Student: Which surface of limonene-1,2-epoxide hydrolase does this nanobody cover? I have the two sequences, each numbered straight along its chain rather than by an antibody scheme.
Target, the enzyme from Nocardia seriolae: MSTTPETRTVIENYIRAMLARFDTTAPITQEVHGVLADGDRAVAEWTTRATTAAGEEYVNDVVITFRVTGGRIAEAREHFDTAYAARLLFNAG
Starting binder: DVQLVESGGGLVQPGGSLRLSCAASESFFGPGFSAWYRQGPGEQRELVAVILTRTESAYADSVKGRFTISRDNAKNMVYLLMSNLRPEDTAVYYCNRVGARPWGQGTQVTVSS

Co-folded model of the target and the binder:
């Protein structure tokens, strides 16, 4: 059973590694607001920002919930405004 | 460093079906959307399908009802099932997360009689 500090560390390290992938190549940013952990569960919250090719701003708040088992993320569930995201991804106009 | 390997392309008749596969080194946990893009001859790469959440996906109008994106999180695999293929679907197909690099080599789909 993962402890709260272990769970927080696993999630924070994973998010840091993922974000490093985007920093050099894409006009998309992720601003992490925090990680809350309790036992083997955690919640991360951030804001994704991007500008479309047409110059429209995309700003979406994201919550992901996690379960950590054996130092690994065993489950993740994403929550955000999906209708908004789909509109910007395909229609931009 | 991310590796993306697309496979499953080929030559098919109009009306046919193909299933594309994408092996990616990225975990299914994290920001960004798993997606399929395509690039036809002389065209820009365009988004075809995207997984938004575990239960929601979205598609370009040109492929709605014919293509299905899915993923296997345990295997870090993403799939594109293509049915009722048309000559206009001829393209190199690429997987990636939206906004990410690098790109893989892609897999060629050719729809021709």
């Amino acid at each position: 059973m993962s402890t709260t500090p272990e769970t927080r560390t696993v999630i924070e390290n994973y998010i840091r590694a993922m974000l490093a992938r985007f920093d050099t190549t894409a006009p998309i940013t992720q601003e992490v607001h925090g990680v809350l952990a309790d036992g083997d569960r955690a919640v991360a919250e951030w804001t994704t920002r991007a500008t479309t090719a047409a110059g429209e701003e995309y700003v979406n708040d994201v919550v992901i919930t996690f379960r950590v088992t054996g130092g690994r993320i065993a489950e993740a569930r994403e929550h955000f405004d999906t209708a908004y995201a789909a509109r910007l991804l395909f229609n931009a106009g | 460093d991310v590796q993306l390997v697309e496979s499953g392309g080929g030559l098919v008749q109009p009306g046919g079906s193909l299933r594309l596969s994408c092996a990616a080194s990225e975990s299914f946990f994290g920001p960004g959307f798993s997606a399929w893009y395509r690039q036809g001859p002389g065209e820009q790469r365009e988004l075809v399908a995207v997984i938004l959440t575990r239960t929601e996906s979205a598609y370009a109008d040109s492929v709605k009802g014919r293509f299905t994106i899915s993923r296997d999180n345990a295997k870090n695999m993403v799939y594109l099932l293509m049915s009722n293929l048309r000559p206009e679907d001829t393209a190199v197909y690429y997987c990636n997360r939206v906004g990410a690099r690098p790109w893989g080599q892609g897999t060629q789909v050719t729809v021709s009689s």

Tutor: It covers a mostly nonpolar face with charges around it. Target helices contribute Y14, M18, R21, T82, A86, L89 and F90; strands contribute W46, I64, I73, A76, R77, E78 and H79; F22, D23 and F80 sit in loops. In the starting pose, the binder's L47 and V50 lie against the target's L89 and F90, F33 meets F80 and L89, and E26 forms a salt bridge with R21. Every pose and every verdict on binding here is computed, judged from a model's view of the interface; none is measured.

Student: Take F29L+P31L+L52M. In CDR1, F29 only grazes the target's Y14, and P31 grazes M18 and W46; in CDR2, L52 rests on T82. Is this mutant predicted to be a better binder?

Tutor: No, it's predicted to be no different, so the parent sequence stays. L29 and L31 each gain a backbone H-bond to Y14, L31 also packs against Y14 and M18, and M52 reaches F80, T82 and A86. The contacts don't explain why these additions bring no gain.

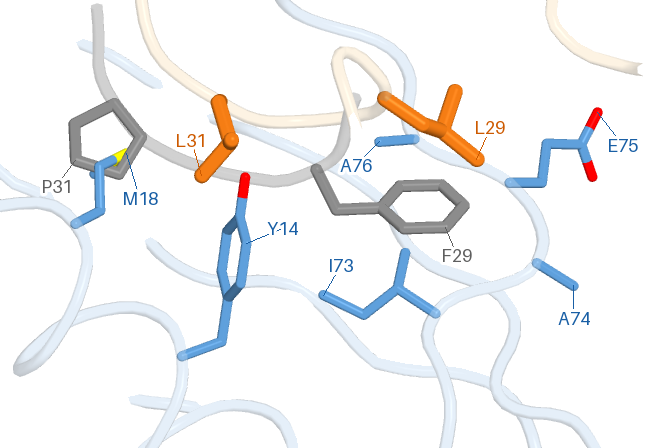
F29L and P31L beside the target's Y14, M18, I73, A74, E75 and A76, with old side chains gray, new ones orange and target residues blue. Throughout, dashed lines are the polar contacts of just the one model drawn; the text follows the consensus of the predictions, so the two can differ.

Student: How is predicted binding affected by G30F+G32F? Both glycines are in CDR1: G30 comes near Y14 and E78, G32 near E78, and neither makes much contact.

Tutor: Positively, and this mutant becomes the parent sequence. F30 makes a backbone H-bond to Y14, while F32 packs against R21 and F22. Glycine has no side chain to offer, so the added aromatic surface probably helps. The swaps came together, so the credit is shared.

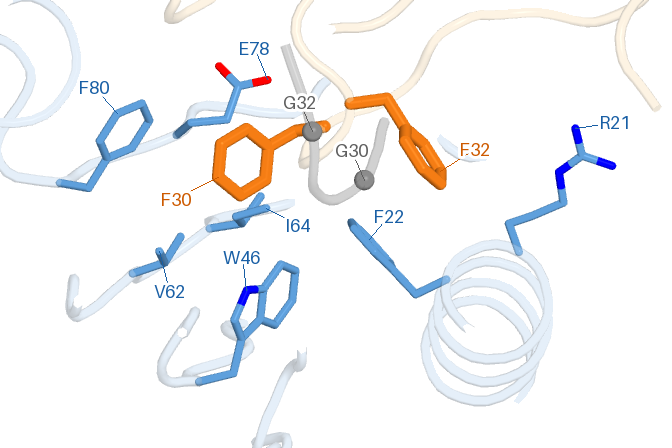
G30F and G32F, with the target's R21, F22, W46, V62, I64, E78 and F80.

Student: What happens to predicted binding if we go with F32V+L52R+R97P? F32 now packs on R21 and F22, L52 on T82, and R97 in CDR3 sits near R21, positive beside positive.

Tutor: It gets much weaker, and the parent sequence stays. The model finds no placement it trusts, so the new contacts can't be read. One plausible factor is that V32 is smaller than phenylalanine and has no ring, but nothing separates the three swaps.

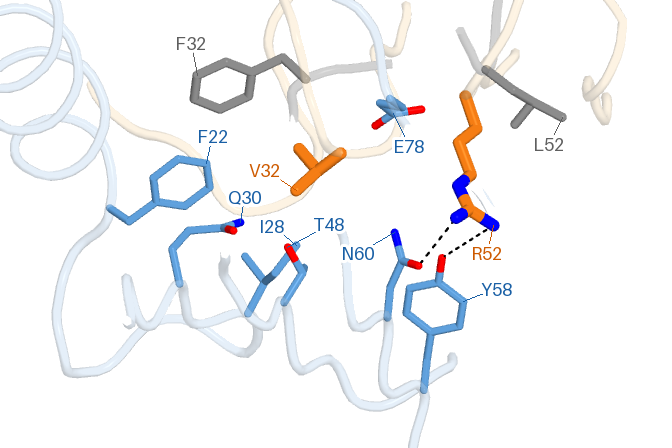
F32V and L52R, with the target's F22, I28, Q30, T48, Y58, N60 and E78.

Student: Would F30I+G99R leave the binder binding any differently from the parent sequence, by prediction? F30 has its backbone H-bond to Y14; G99, in CDR3, has no lasting contact.

Tutor: No, essentially no differently, so the parent sequence is unchanged. I30 keeps the backbone H-bond. R99 packs on F22 and I28, shares a backbone-to-backbone H-bond with D23, and its side chain H-bonds to the backbone of A26 and P27. R97 and R101 gain H-bonds too, to the backbone of M18 and R21. Why all this adds nothing is not clear from the contacts.

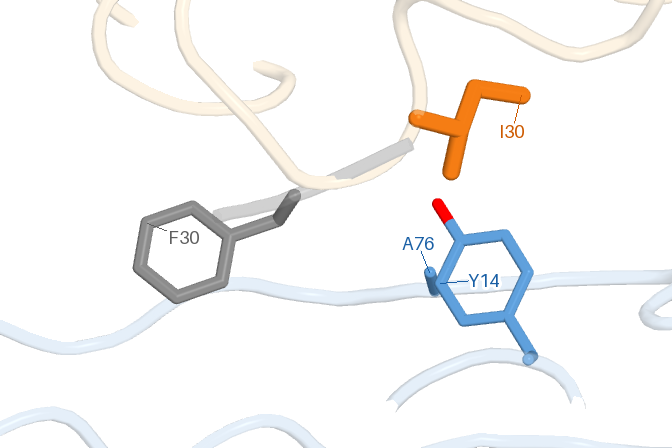
F30I beside the target's Y14 and A76.

Student: Would V50A+L52M+T53H strengthen the predicted grip? All three are in CDR2: V50 packs on L89 and F90, L52 on T82, T53 on F80.

Tutor: No, the grip is predicted to weaken, and the parent sequence stays. A50 just brushes L89, M52 spreads over F80, T82, A85 and A86, and H53 skims E78, H79 and T82. The pose also shifts: F28 gains contacts with Y14, I73 and A74, while P31 loses M18 and F32 loses F22. Losing T53's contact with F80 may matter, but the shift blurs the cause.

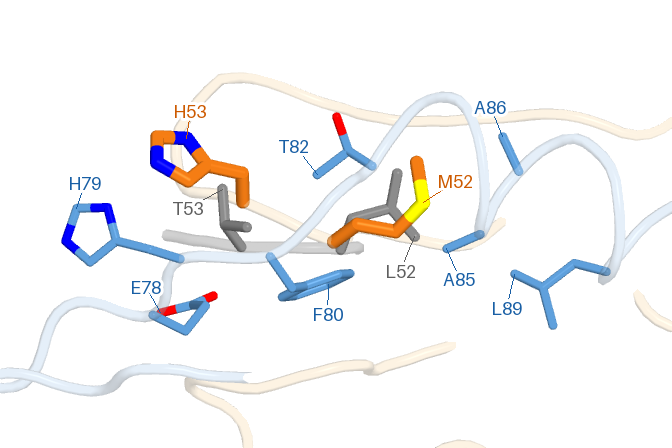
L52M and T53H, with the target's E78, H79, F80, T82, A85, A86 and L89.

Student: Does P31T+R54Y make this a better binder, as predicted? P31 packs on M18. R54, in CDR2, lies against R77, a like charge, and has a backbone H-bond to E78.

Tutor: Yes, it does, and this mutant is the new parent sequence. T31 settles on I64 and A76. Y54 packs on R77 and H79 and keeps the backbone H-bond to E78. The pose shifts, bringing F28 onto Y14 and I73 and F32 onto W46, while F33 leaves L89. Removing a positive charge from beside R77 is a likely benefit, though P31T may share the credit.

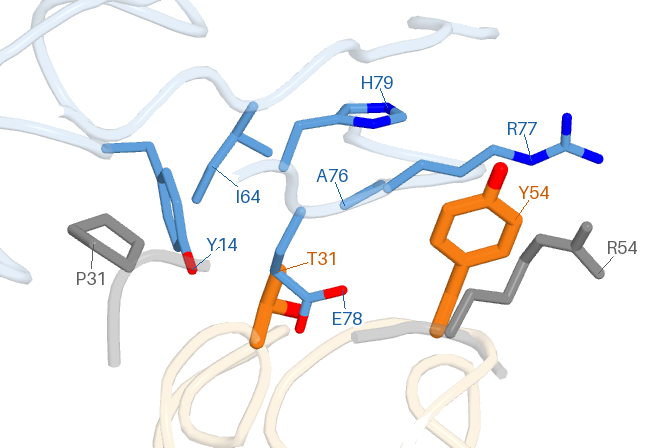
P31T and R54Y, with the target's Y14, I64, A76, R77, E78 and H79.

Student: How is predicted binding affected by R97T+A100L in CDR3? R97 now packs on M18, and its side chain H-bonds to that residue's backbone; A100 merely skirts R21, F22 and D23.

Tutor: It isn't, really, and the parent sequence stays. T97 has no steady contact, while L100 packs on R21 and F22. F29 also picks up R21, and F32 trades V62 for I64. Perhaps the new nonpolar contact offsets what the arginine gave up.

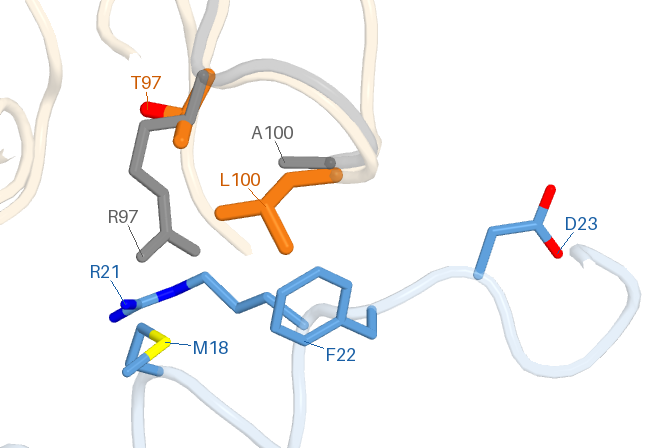
R97T and A100L, with the target's M18, R21, F22 and D23.

Student: What happens to predicted binding with E26Y+E56L? E26, in CDR1, has the salt bridge with R21; E56, in CDR2, packs on T82 and H-bonds to it.

Tutor: Binding gets weaker, so the parent sequence stays. Y26 packs on M18 and R21, and L56 still packs on T82 without the H-bond. Y54 also loses H79. Neutral tyrosine can't replace glutamate's charge opposite R21, which is a likely part of the loss, but E56L is not ruled out.

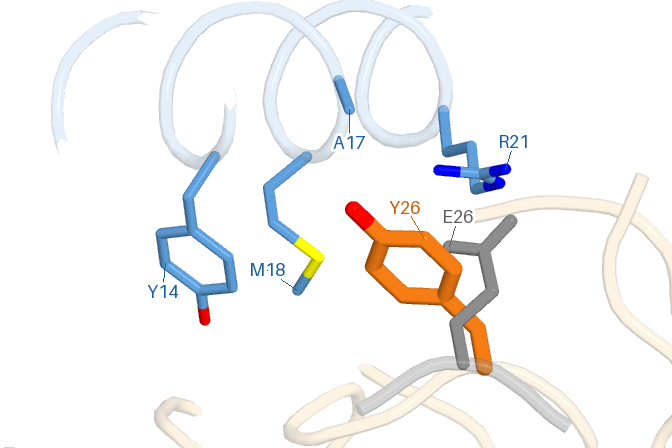
E26Y, with the target's Y14, A17, M18 and R21.

Student: Would F29M+Y59S leave the binder binding differently, by prediction? F29 has no steady contact, and Y59, in CDR2, only skims F90.

Tutor: No, essentially no differently, and the parent sequence stays. M29 still has no steady contact, and S59 still skims F90. Elsewhere, R71 gains a side-chain H-bond to the backbone of A76, while F28 loses I73. Side chains that touch so little probably leave little to lose.

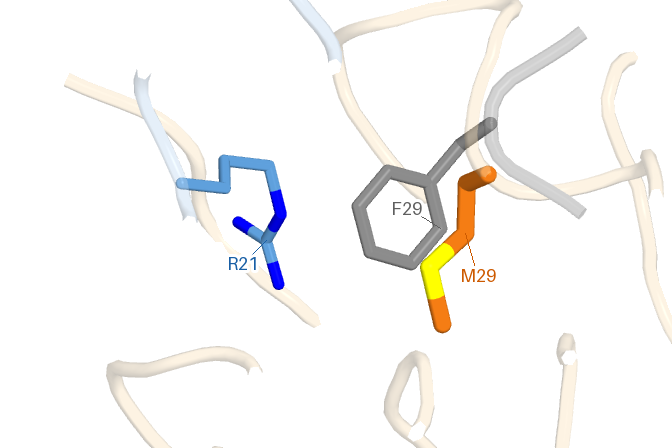
F29M near the target's R21.

Student: Would F28W+T53K strengthen the predicted grip? F28, in CDR1, packs on Y14, I73, A74, E75 and A76 and has a backbone H-bond to Y14. T53 packs on E78 and F80.

Tutor: No, it weakens the grip by a large margin, and the parent sequence stays. W28 touches only R21, and K53 packs on E78 and T82 but loses F80. Y54 also loses H79, and R101 its backbone H-bond with R21. Tryptophan may simply be too big for the place F28 held, though T53K could contribute.

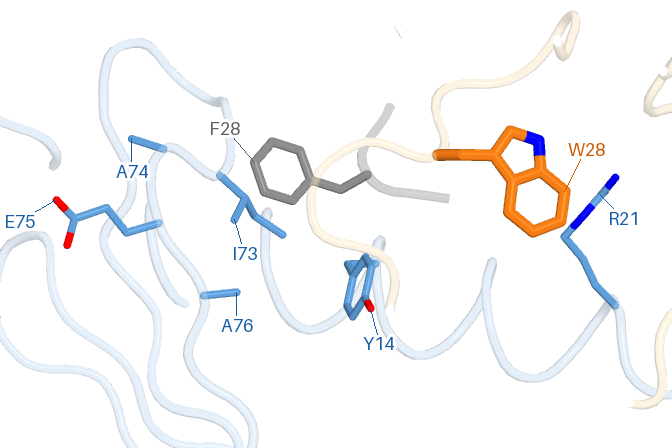
F28W, with the target's Y14, R21, I73, A74, E75 and A76.

Student: Does Y54Q+E56R make a better binder, as predicted? Y54 packs on R77 and H79 and has the backbone H-bond to E78; E56 packs on T82 and H-bonds to it.

Tutor: No, it's no different, so the parent sequence stays. Q54 packs on R77 and its side chain H-bonds to the backbone of A76, while R56 scarcely meets T82. Glutamine's new H-bond may make up for the lost ring.

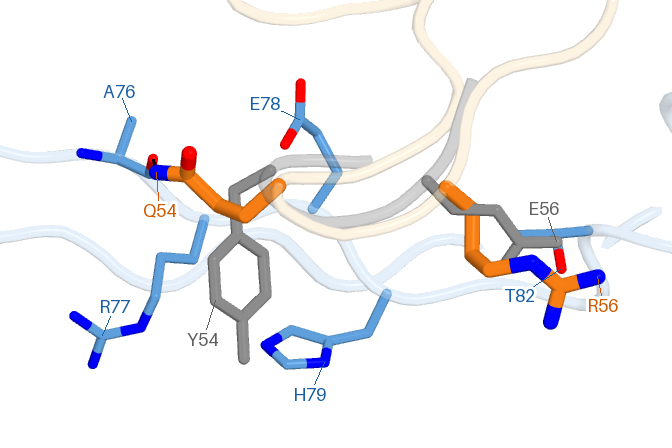
Y54Q and E56R, with the target's A76, R77, E78, H79 and T82.

Student: How is predicted binding affected by S27R+V50G? S27, in CDR1, grazes Y14; V50 packs on L89 and F90.

Tutor: Not noticeably, and the parent sequence stays. R27 packs on R72, a like charge, and its side chain H-bonds to the backbone of I73. G50 only brushes F90, and A60 loses F90, but F33 gains L89 and F29 gains R21. Those gains may cover for the missing valine side chain.

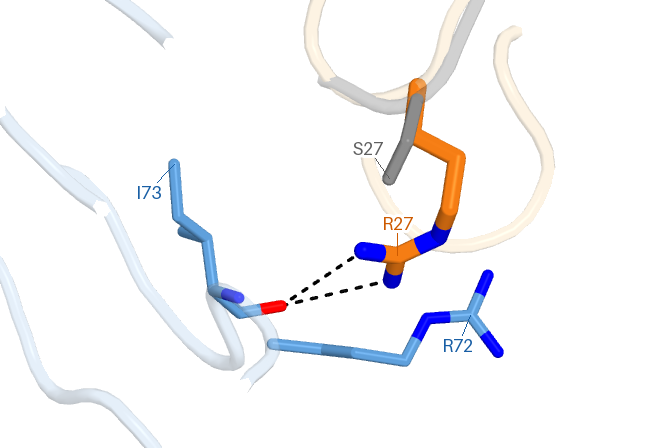
S27R beside the target's R72 and I73.

Student: What happens to predicted binding if we go with F30I+F32Y+Y54E? F30 now has no steady contact, F32 packs on M18, F22, W46 and V62, and Y54 has R77, H79 and the backbone H-bond to E78.

Tutor: It gets weaker, and the parent sequence stays. I30 packs on A76 and has a backbone H-bond to Y14, but Y32 packs only on R21. E54 keeps the backbone H-bond to E78, yet sets one negative charge near another. That repulsion is a likely factor, though F32's lost contacts may count as well.

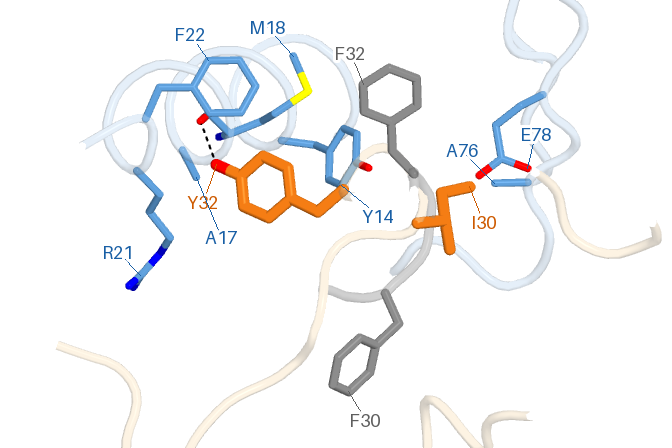
F30I and F32Y, with the target's Y14, A17, M18, R21, F22, A76 and E78.

Student: Would F28M+Y54G leave the binder binding differently, by prediction? F28 still spans Y14 and the I73 to A76 strand, and Y54 still packs on R77 and H79.

Tutor: Yes, far more weakly, so the parent sequence stays. M28 keeps only I73, G54 barely reaches E78, and R97 loses M18. Methionine is nonpolar but has no aromatic ring, which may be why it holds less of that surface. Y54G removes a side chain too, so the blame is shared.

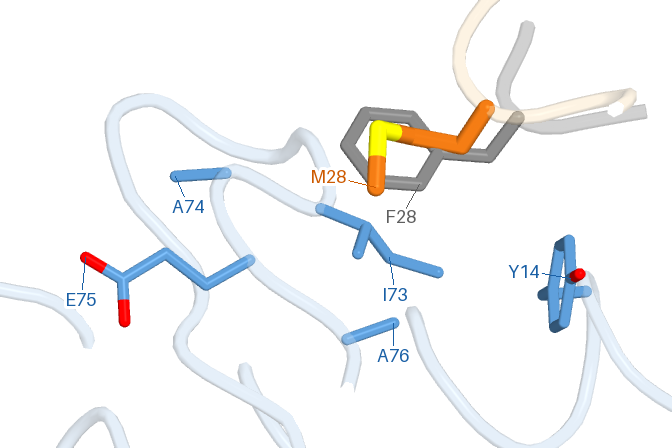
F28M, with the target's Y14, I73, A74, E75 and A76.

Student: Would Y54Q+A58M strengthen the predicted grip? Y54 has the same contacts as before, and A58, in CDR2, packs on F90.

Tutor: No, it weakens the grip, and the parent sequence stays. Q54 H-bonds to R77, and M58 packs on both A86 and F90. Y54Q was in a roughly neutral mutant earlier, so A58M is the likelier culprit, but the contacts don't show why.

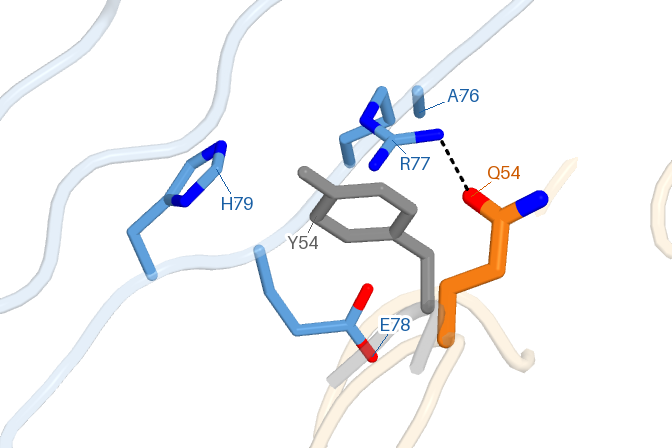
Y54Q, with the target's A76, R77, E78 and H79.

Student: Does T31F+F33M+S34P make a better binder, as predicted? All three are in CDR1: T31 packs on I64 and A76, F33 on F80, and S34 has no steady contact.

Tutor: Yes, it does, and it becomes the parent sequence. F31 packs on Y14, I15, W46, I64, F66 and E78. M33 holds F80 and adds L89, while P34 still touches nothing steadily. S27 gains an H-bond to Y14, and F28 moves from Y14 and I73 to M18. A large aromatic ring suits that nonpolar surface, so F31 probably helps, but the three swaps weren't separated.

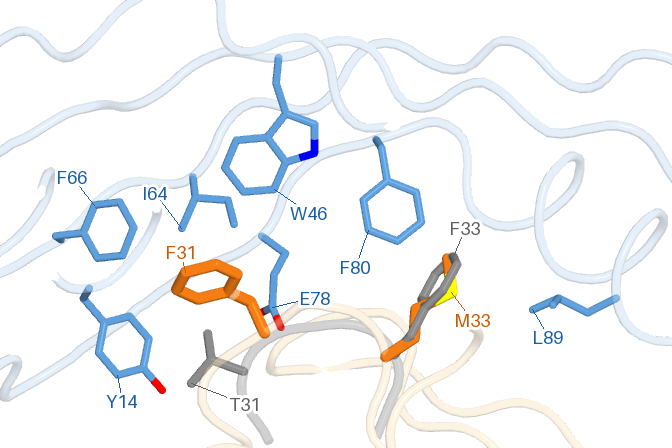
T31F and F33M, with the target's Y14, W46, I64, F66, E78, F80 and L89.

Student: So where does the parent sequence end up?

Tutor: That mutant is the overall best, predicted to bind far better than the start. It carries G30F, P31F, G32F, F33M, S34P and R54Y.
Final binder: DVQLVESGGGLVQPGGSLRLSCAASESFFFFFMPAWYRQGPGEQRELVAVILTYTESAYADSVKGRFTISRDNAKNMVYLLMSNLRPEDTAVYYCNRVGARPWGQGTQVTVSS

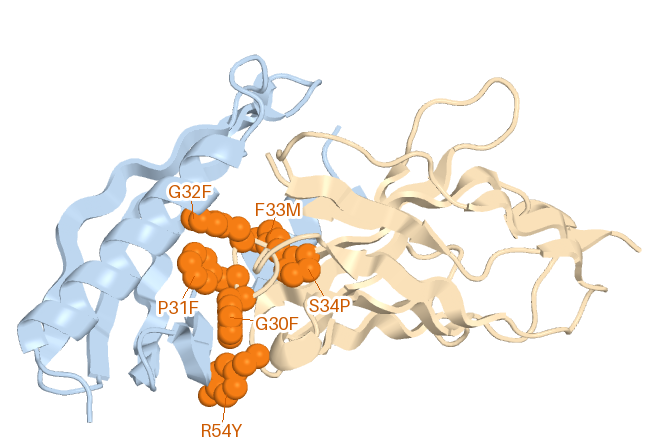
The whole final complex, target pale blue and binder pale orange, with side chains that differ from the start as orange spheres.

Student: What does this target want from a binder, then?

Tutor: The predictions favor aromatic side chains in CDR1. F31 and F32 cover the nonpolar area around M18, F22, W46, I64 and F66, and both mutants that changed F32 did worse. F28 looks worth keeping, since tryptophan and methionine each came with a large predicted loss, though always beside another swap. Position 30 is looser: isoleucine appeared in one neutral mutant and one worse one.

Near R21, the predictions favor a negative charge such as E26. Beside R77 and E78, an uncharged side chain at 54 seems best: tyrosine arrived with a gain, glutamine had mixed results, and glutamate and glycine came with losses. At 53, threonine looks safer than histidine or lysine.

Against F80, T82, L89 and F90, the modelled interface uses nonpolar side chains at 33, 47, 50 and 52, with small alanines at 58 and 60. The evidence at 50 is mixed, as glycine was tolerated but alanine came with a loss. Methionine at 52 was neutral once, whereas arginine there came with a large loss.

What to avoid, then, is a like charge beside R77 or E78, a lost ring at 28 or 32, and extra bulk at 28 or 58. More contacts alone are no guarantee: several mutants gained them with no predicted benefit. Most swaps were tried in company, so these are leanings, not rules.